The target is Mini-ribonuclease 3 from Bacillota, or possibly one domain of it: MPKADELSPAHWAYLGDALYEVYVREQLVRDPAYRNTGELHREAIKYVRAEAQARIVSYITPRLTAEERELIRKGRNQKCGHIPAHTNAVTYRYSTAWESLLGYLYLTGRKERMAELMAAGFAYLKAEQERATPQAGSKPKAARQEGETWK

The starting binder is a helical miniprotein of 63 residues: NNYARYAEIFFELLKNGDYEAAFDFIVEVSKDLSEEDQDRLEDAFMAYFDGEPDDEILALLRQ

Structure prediction before any mutation:
Amino acid sequence: MPKADELSPAHWAYLGDALYEVYVREQLVRDPAYRNTGELHREAIKYVRAEAQARIVSYITPRLTAEERELIRKGRNQKCGHIPAHTNAVTYRYSTAWESLLGYLYLTGRKERMAELMAAGFAYLKAEQERATPQAGSKPKAARQEGETWK
Amino acid sequence: NNYARYAEIFFELLKNGDYEAAFDFIVEVSKDLSEEDQDRLEDAFMAYFDGEPDDEILALLRQ
């Protein structure tokens, strides 16, 4: 059985794509704000689209270990034949890098770290969306921690 | 053409601690850049968080 380092970053990303999707869907189905599958679908897209995943990388990079930043570089540098026609090339590469980091952590048994990073990324995106579209009359959601010393 | 100006703006965003804005700037200007110039900005972004001193970051940005 090949070790994680004998697989390509594309293989890591293939796995990480599914892991992150499961994480996002679980967060949304547990949230009482979403009452039907149409709302769940529309909301999930905001978290799993390439632009969102790339923004997670920009947010978490200062909080990664040196090894994790190197894994991001490897995932970003993965050669690909074609960038999807409607996606910015930088955005696509960093969305792939996010997925490859998650896949690698999973394959090496670091599931607690993987979950920590997914939680940080999800919370970041949720807080960002709430600032962009404040809801009139709604109670503030729990504030995402700024300056929190998590590693 | 515009790369030198973009690199200057990008470095200033990093120095100010505006990291998400620095990354957003890479995405915004990337359509104006060769793959090589995109890579320079991206490599500098990662190297900054590895603790590389300013002169090494500037060297990456200049090639």

The site is mostly helical. Binder helix 2 lies along target Ala54, Ser58, Val90 and Tyr94 and reaches the loop residue Asn88. Binder helix 3 covers target Thr61 and Pro62 and turns acidic side chains toward target Arg69, Arg73, Arg76 and Arg93.

All structures and binding effects here come from computation, not experiment. Each round makes replacements in the reference, the best binder so far.

Problem: Is binding to the target worse or better with D39Q?

Solution: Better, by prediction, and this becomes the reference. Binder Asp39, on helix 3, only grazes target Arg93, and the neutral Gln39 has no lasting contact, so the contacts do not explain the gain.

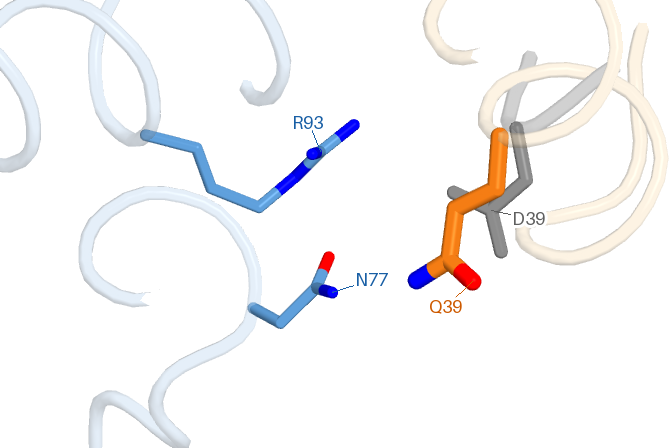
D39Q, with the old side chain gray, the new one orange, and target Asn77 and Arg93 blue. Each close-up shows one of several predicted models, with close polar atoms joined by dashes; the text follows the consensus of the predictions, so the two can differ.

Problem: Does F23N+Q39E+F45A+A47K weaken or strengthen binding?

Solution: It greatly weakens predicted binding, and no reliable bound structure emerges. In the reference, binder Phe23 rests against target Ala54, Ser58 and Tyr94, and binder Phe45 against target Thr61. Removing both rings probably hollows out the interface, though the new charges may also matter.

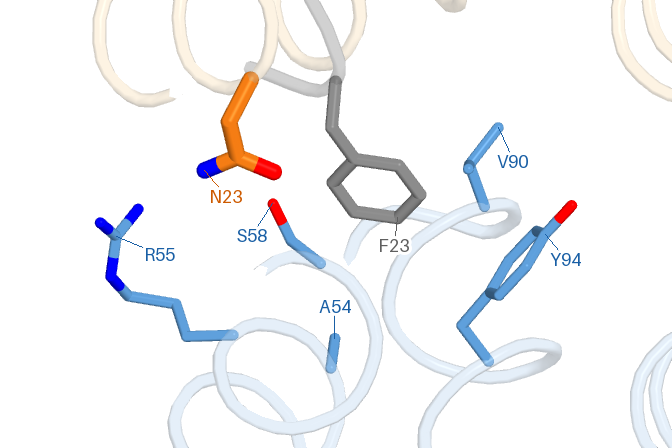
F23N laid onto the earlier pose, with target Ala54, Arg55, Ser58, Val90 and Tyr94.

Problem: Does E20Q+E42M make the binder bind better?

Solution: No, predicted binding stays about the same, and the reference stands. Binder Gln20 keeps the glutamate's hydrogen bond to target Tyr124 and adds others to Ser58 and the Tyr59 backbone. Binder Met42 trades salt bridges with target Arg76 and Arg93 for broader packing. Gains and losses may cancel.

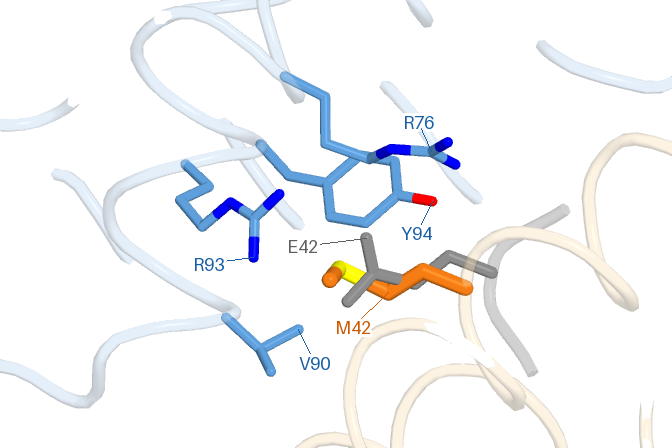
E42M with target Arg76, Val90, Arg93 and Tyr94.

Problem: If we make Q38E+A47L+F49W+D50S, do we lose affinity?

Solution: Yes, predicted affinity falls sharply, and the binder's placement becomes uncertain. Serine cannot keep binder Asp50's salt bridges to target Arg69 and Arg73, and tryptophan may be too bulky where binder Phe49 meets target Thr61 and Pro62. No single replacement can be blamed.

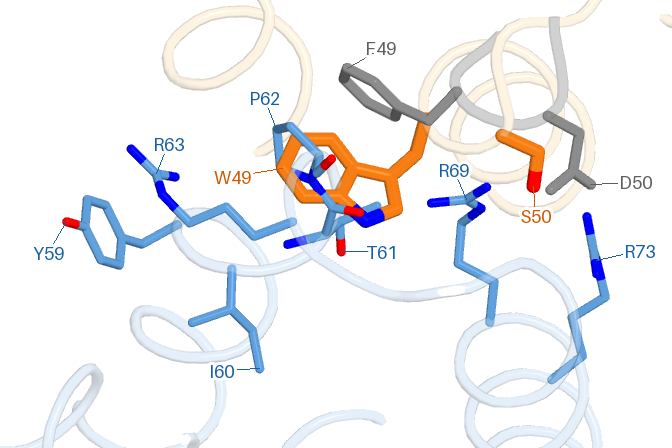
F49W+D50S laid onto the earlier pose, with target residues including Thr61, Pro62, Arg69 and Arg73.

Problem: Is binding worse or better with E20Q+Q38V?

Solution: Better in the model, and both replacements carry forward. Binder Gln20 still bonds to target Tyr124, while adding a hydrogen bond to Ser58 and packing against Arg55. Binder Val38 loses the glutamine's bond to target Arg93 and hardly reaches the surface. The amide at 20 may suit its site, but neither change is tested alone.

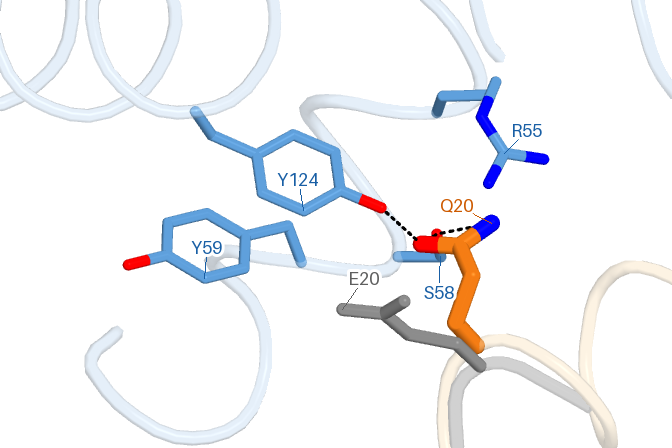
E20Q with target Arg55, Ser58, Tyr59 and Tyr124.

Problem: Does E42M alone weaken or strengthen binding?

Solution: It weakens predicted binding, so binder Glu42 stays. Methionine lies against target Arg76, Val90, Arg93 and Tyr94, but in this setting the packing apparently does not repay the lost salt bridges to both arginines.

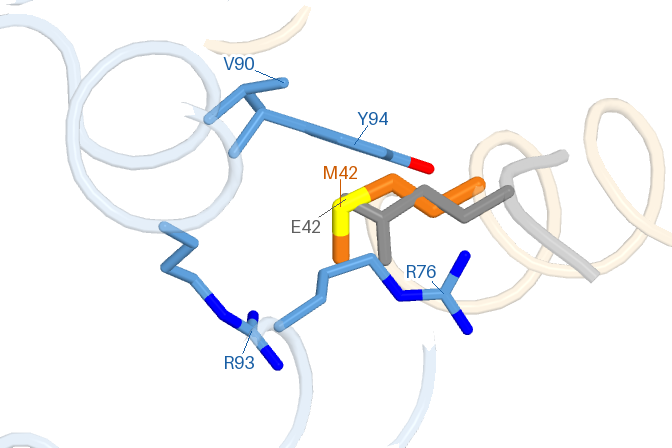
E42M among target Arg76, Val90, Arg93 and Tyr94.

Problem: Does Y19F+V27L+F45Y+D50W improve binding?

Solution: No, it is predicted to bind far worse, with no dependable pose. Binder Asp50's salt bridge to target Arg69 cannot survive, and larger side chains replace binder Val27, beside target Asn88, and binder Phe45, beside target Thr61. Crowding and lost charge are both plausible causes.

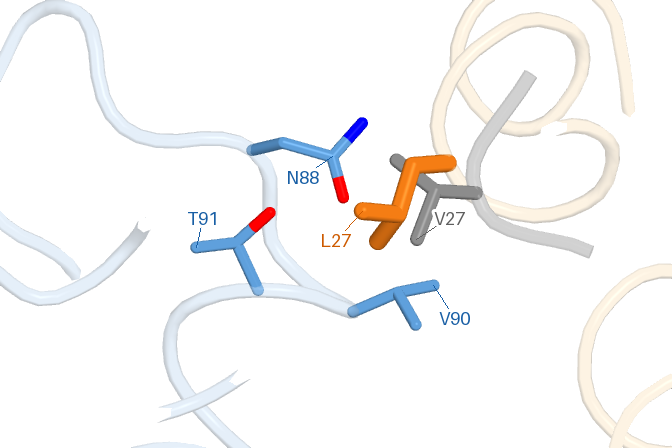
V27L with target Asn88, Val90 and Thr91.

Problem: If we make V38Q+A47G+F49A+D50E, do we lose affinity?

Solution: Yes, computed affinity drops steeply. Binder Ala49 still meets target Thr61 but loses the ring's hold on Pro62 and Arg69, and glycine may loosen helix 3. Binder Gln38's restored bond to target Arg93 and binder Glu50's salt bridge to target Arg73 seem insufficient to compensate.

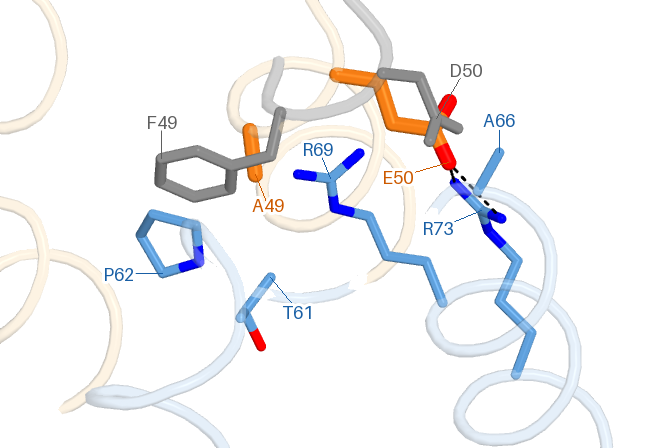
F49A+D50E with target Thr61, Pro62, Ala66, Arg69 and Arg73.

Problem: Does V27Y weaken or strengthen binding?

Solution: It weakens modelled binding severely. Binder Val27, on helix 2, nestles against target Asn88 and Val90, and its backbone hydrogen-bonds to Asn88. Tyrosine retains only the packing with Asn88, suggesting that its ring is too large to sit closely against this loop.

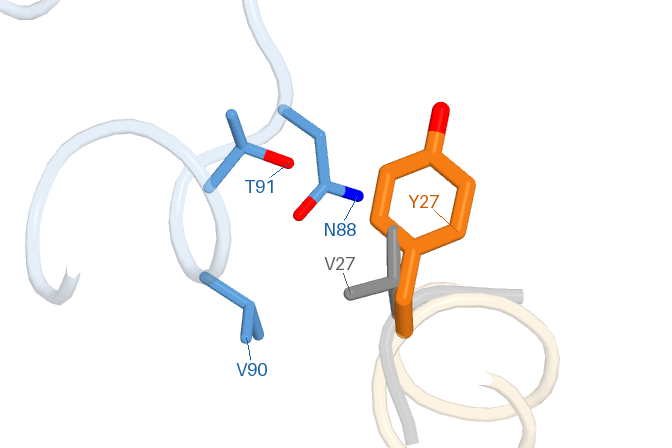
V27Y with target Asn88, Val90 and Thr91.

Problem: Does F49Y make the binder bind better?

Solution: No, predicted binding is much worse. Binder Tyr49 still covers target Thr61 and Pro62, but both the packing and the backbone hydrogen bond with target Arg69 disappear. The added hydroxyl seems poorly accommodated here.

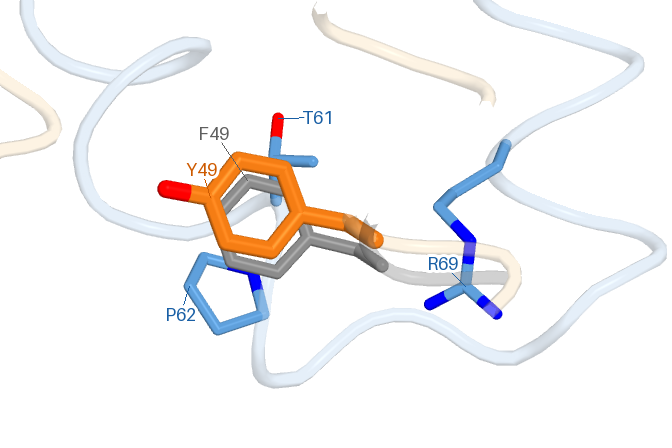
F49Y with target Thr61, Pro62 and Arg69.

Problem: If we make E42M+M46D, do we lose affinity?

Solution: Yes, a large loss is predicted. Binder Asp46 takes over the salt bridge to target Arg76 from position 42, but gives up the old methionine's packing against target Thr61, Arg69 and Ile72. Binder Phase45 also leaves target Thr61, so helix 3 may sit less snugly.

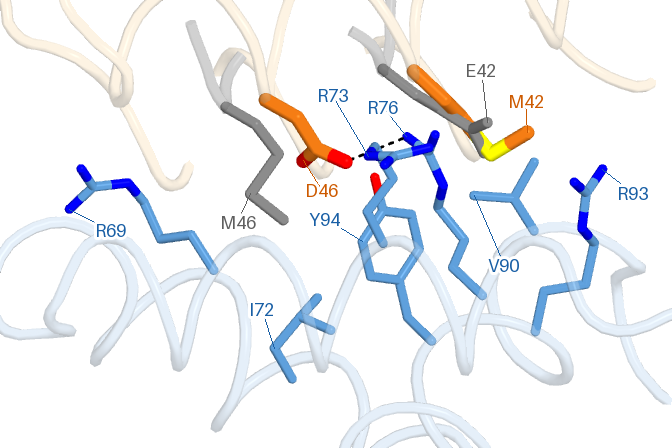
E42M+M46D with target residues including Arg69, Ile72, Arg73 and Arg76.

Problem: Is binding worse or better with V27I+E42M+M46D+F49V?

Solution: Better, by prediction, and all four enter the reference. Binder Asp46 now forms salt bridges with target Arg73 and Arg76, and its backbone bonds to Arg73. Binder Met42 rests against target Arg76, Val90 and Arg93. Binder Ile27 preserves valine's contacts, while Val49 touches only target Thr61.

Only V27I+F49V separates this design from the previous round's, so one or both turn the loss into a gain. Perhaps the smaller side chain at 49 lets helix 3 settle toward the arginines.

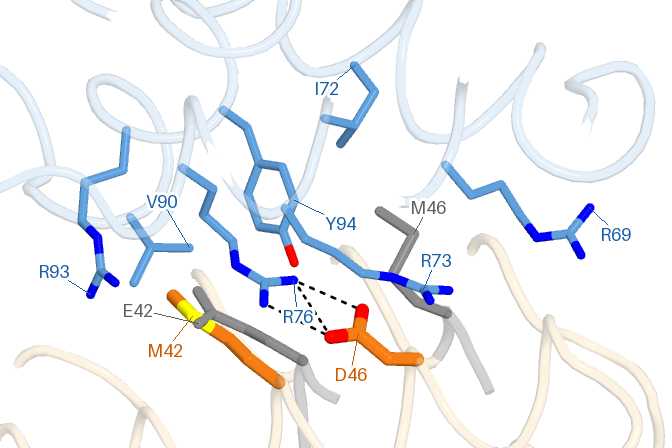
E42M+M46D with target Arg69, Ile72, Arg73, Arg76, Val90, Arg93 and Tyr94.

Problem: Does Q20E+I27V+V38Q+D46E weaken or strengthen binding?

Solution: It greatly weakens computed binding. Binder Glu46 still pairs with target Arg73 and Arg76, but binder Val27 misses target Val90, and binder Tyr19 loses its bond to the target Tyr59 backbone. Three of the changes undo earlier replacements, so the longer acid cannot be singled out.

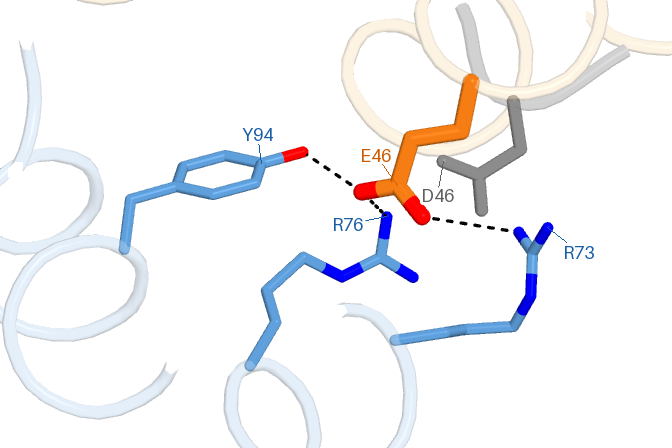
D46E with target Arg73, Arg76 and Tyr94.

Problem: Does R62N improve binding?

Solution: No, the prediction is far worse. Binder position 62, on helix 4, has no stable target contact with either side chain. Some helix 2 contacts shift, hinting at an indirect effect through the fold, but the cause is unclear.

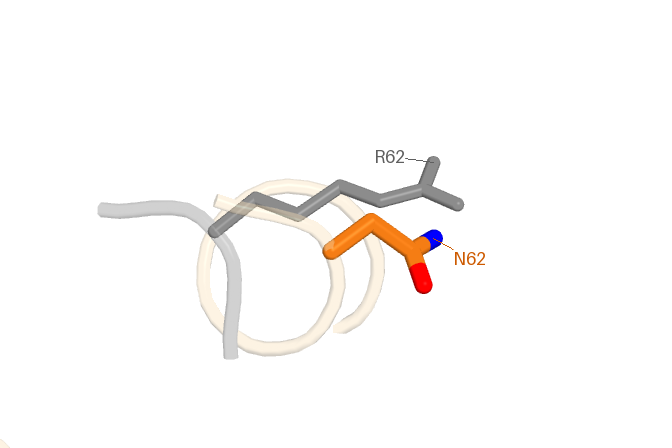
R62N, with no target residue near enough to draw.

Problem: If we make R5K+I26M, do we lose affinity?

Solution: Yes, expected affinity falls a long way. Binder position 5 makes no lasting target contact either way. Binder Met26 meets target Tyr94 where isoleucine met Val90, and binder Ile27 stops packing against target Asn88. The flexible methionine may unseat helix 2, though R5K could contribute.

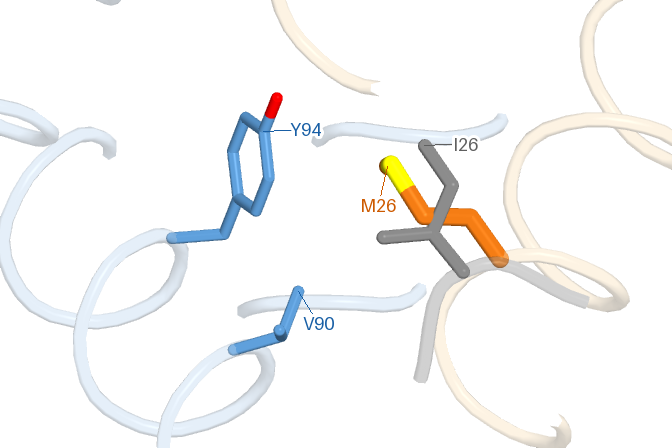
I26M with target Val90 and Tyr94.

Problem: Is binding worse or better with D24A?

Solution: Neither; predicted binding is about the same, and the reference stands. Alanine removes binder Asp24's salt bridge to target Arg55, which suggests that this pair contributes little.

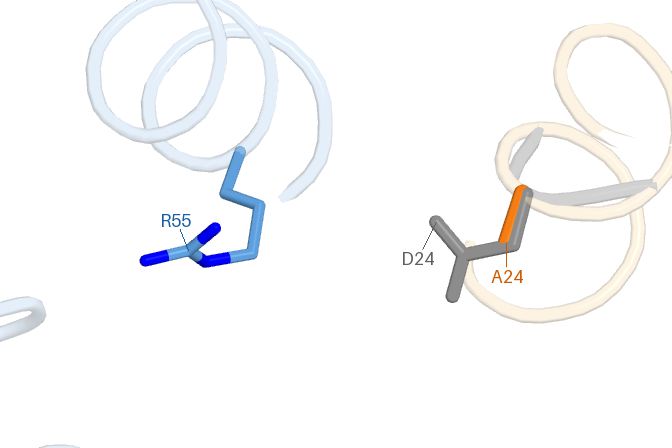
D24A with target Arg55.

Problem: Does Q20M+D24P+I26T+D50Y weaken or strengthen binding?

Solution: It weakens predicted binding drastically, leaving no trustworthy pose. Proline probably disrupts helix 2, and threonine offers target Val90 a more polar partner. The binder also gives up the amide that bonds to target Tyr124 and the acid that pairs with target Arg69 and Arg73. These effects cannot be separated.

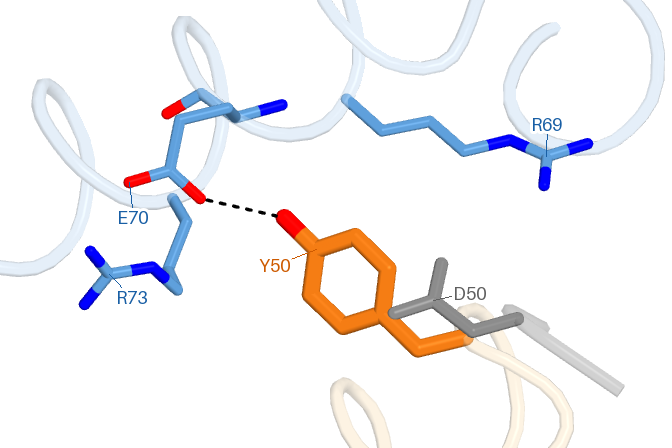
D50Y with target Arg69, Glu70 and Arg73.

The best design is that of round 12, E20Q+V27I+Q38V+D39Q+E42M+M46D+F49V relative to the start. It has a confidently modelled interface and is predicted to bind far better than the starting binder.

Its sequence is: NNYARYAEIFFELLKNGDYQAAFDFIIEVSKDLSEEDVQRLMDAFDAYVDGEPDDEILALLRQ

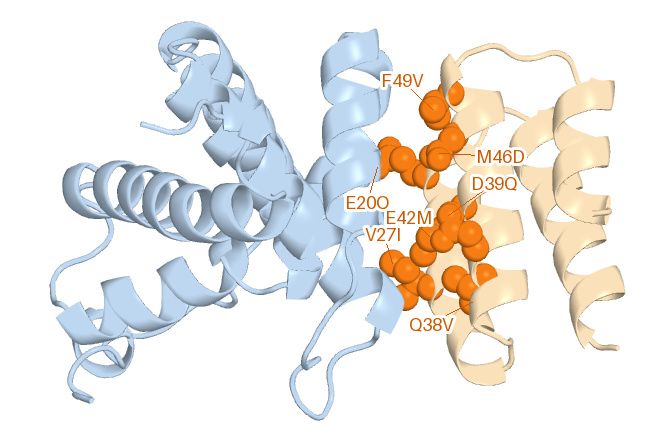
The final complex, target pale blue and binder pale orange, with side chains that differ from the start as orange spheres.

On binder helix 2, the predictions favor Phe23 against target Ala54, Ser58 and Tyr94, and branched aliphatic side chains at 26 and 27 beside target Val90. Hydrogen bonds frame this patch: binder Tyr19 to the target Tyr59 backbone, binder Gln20 to target Tyr124, and binder Ser30 and the Ile27 backbone to target Asn88. The acid at binder position 24 appears dispensable.

On helix 3, they favor glutamine over aspartate at 39, and acids at 46 and 50 facing target Arg69, Arg73 and Arg76. Binder Met42 and Asp46 pay off only alongside Ile27 and Val49 in these rounds, so treat them as a set. The predictions argue against tyrosine at binder positions 27 or 49, asparagine in place of binder Arg62, and removing the acid at 42 on its own. Less certainly, they also discourage stripping the rings from binder Phe23 and Phe45 or putting proline in helix 2.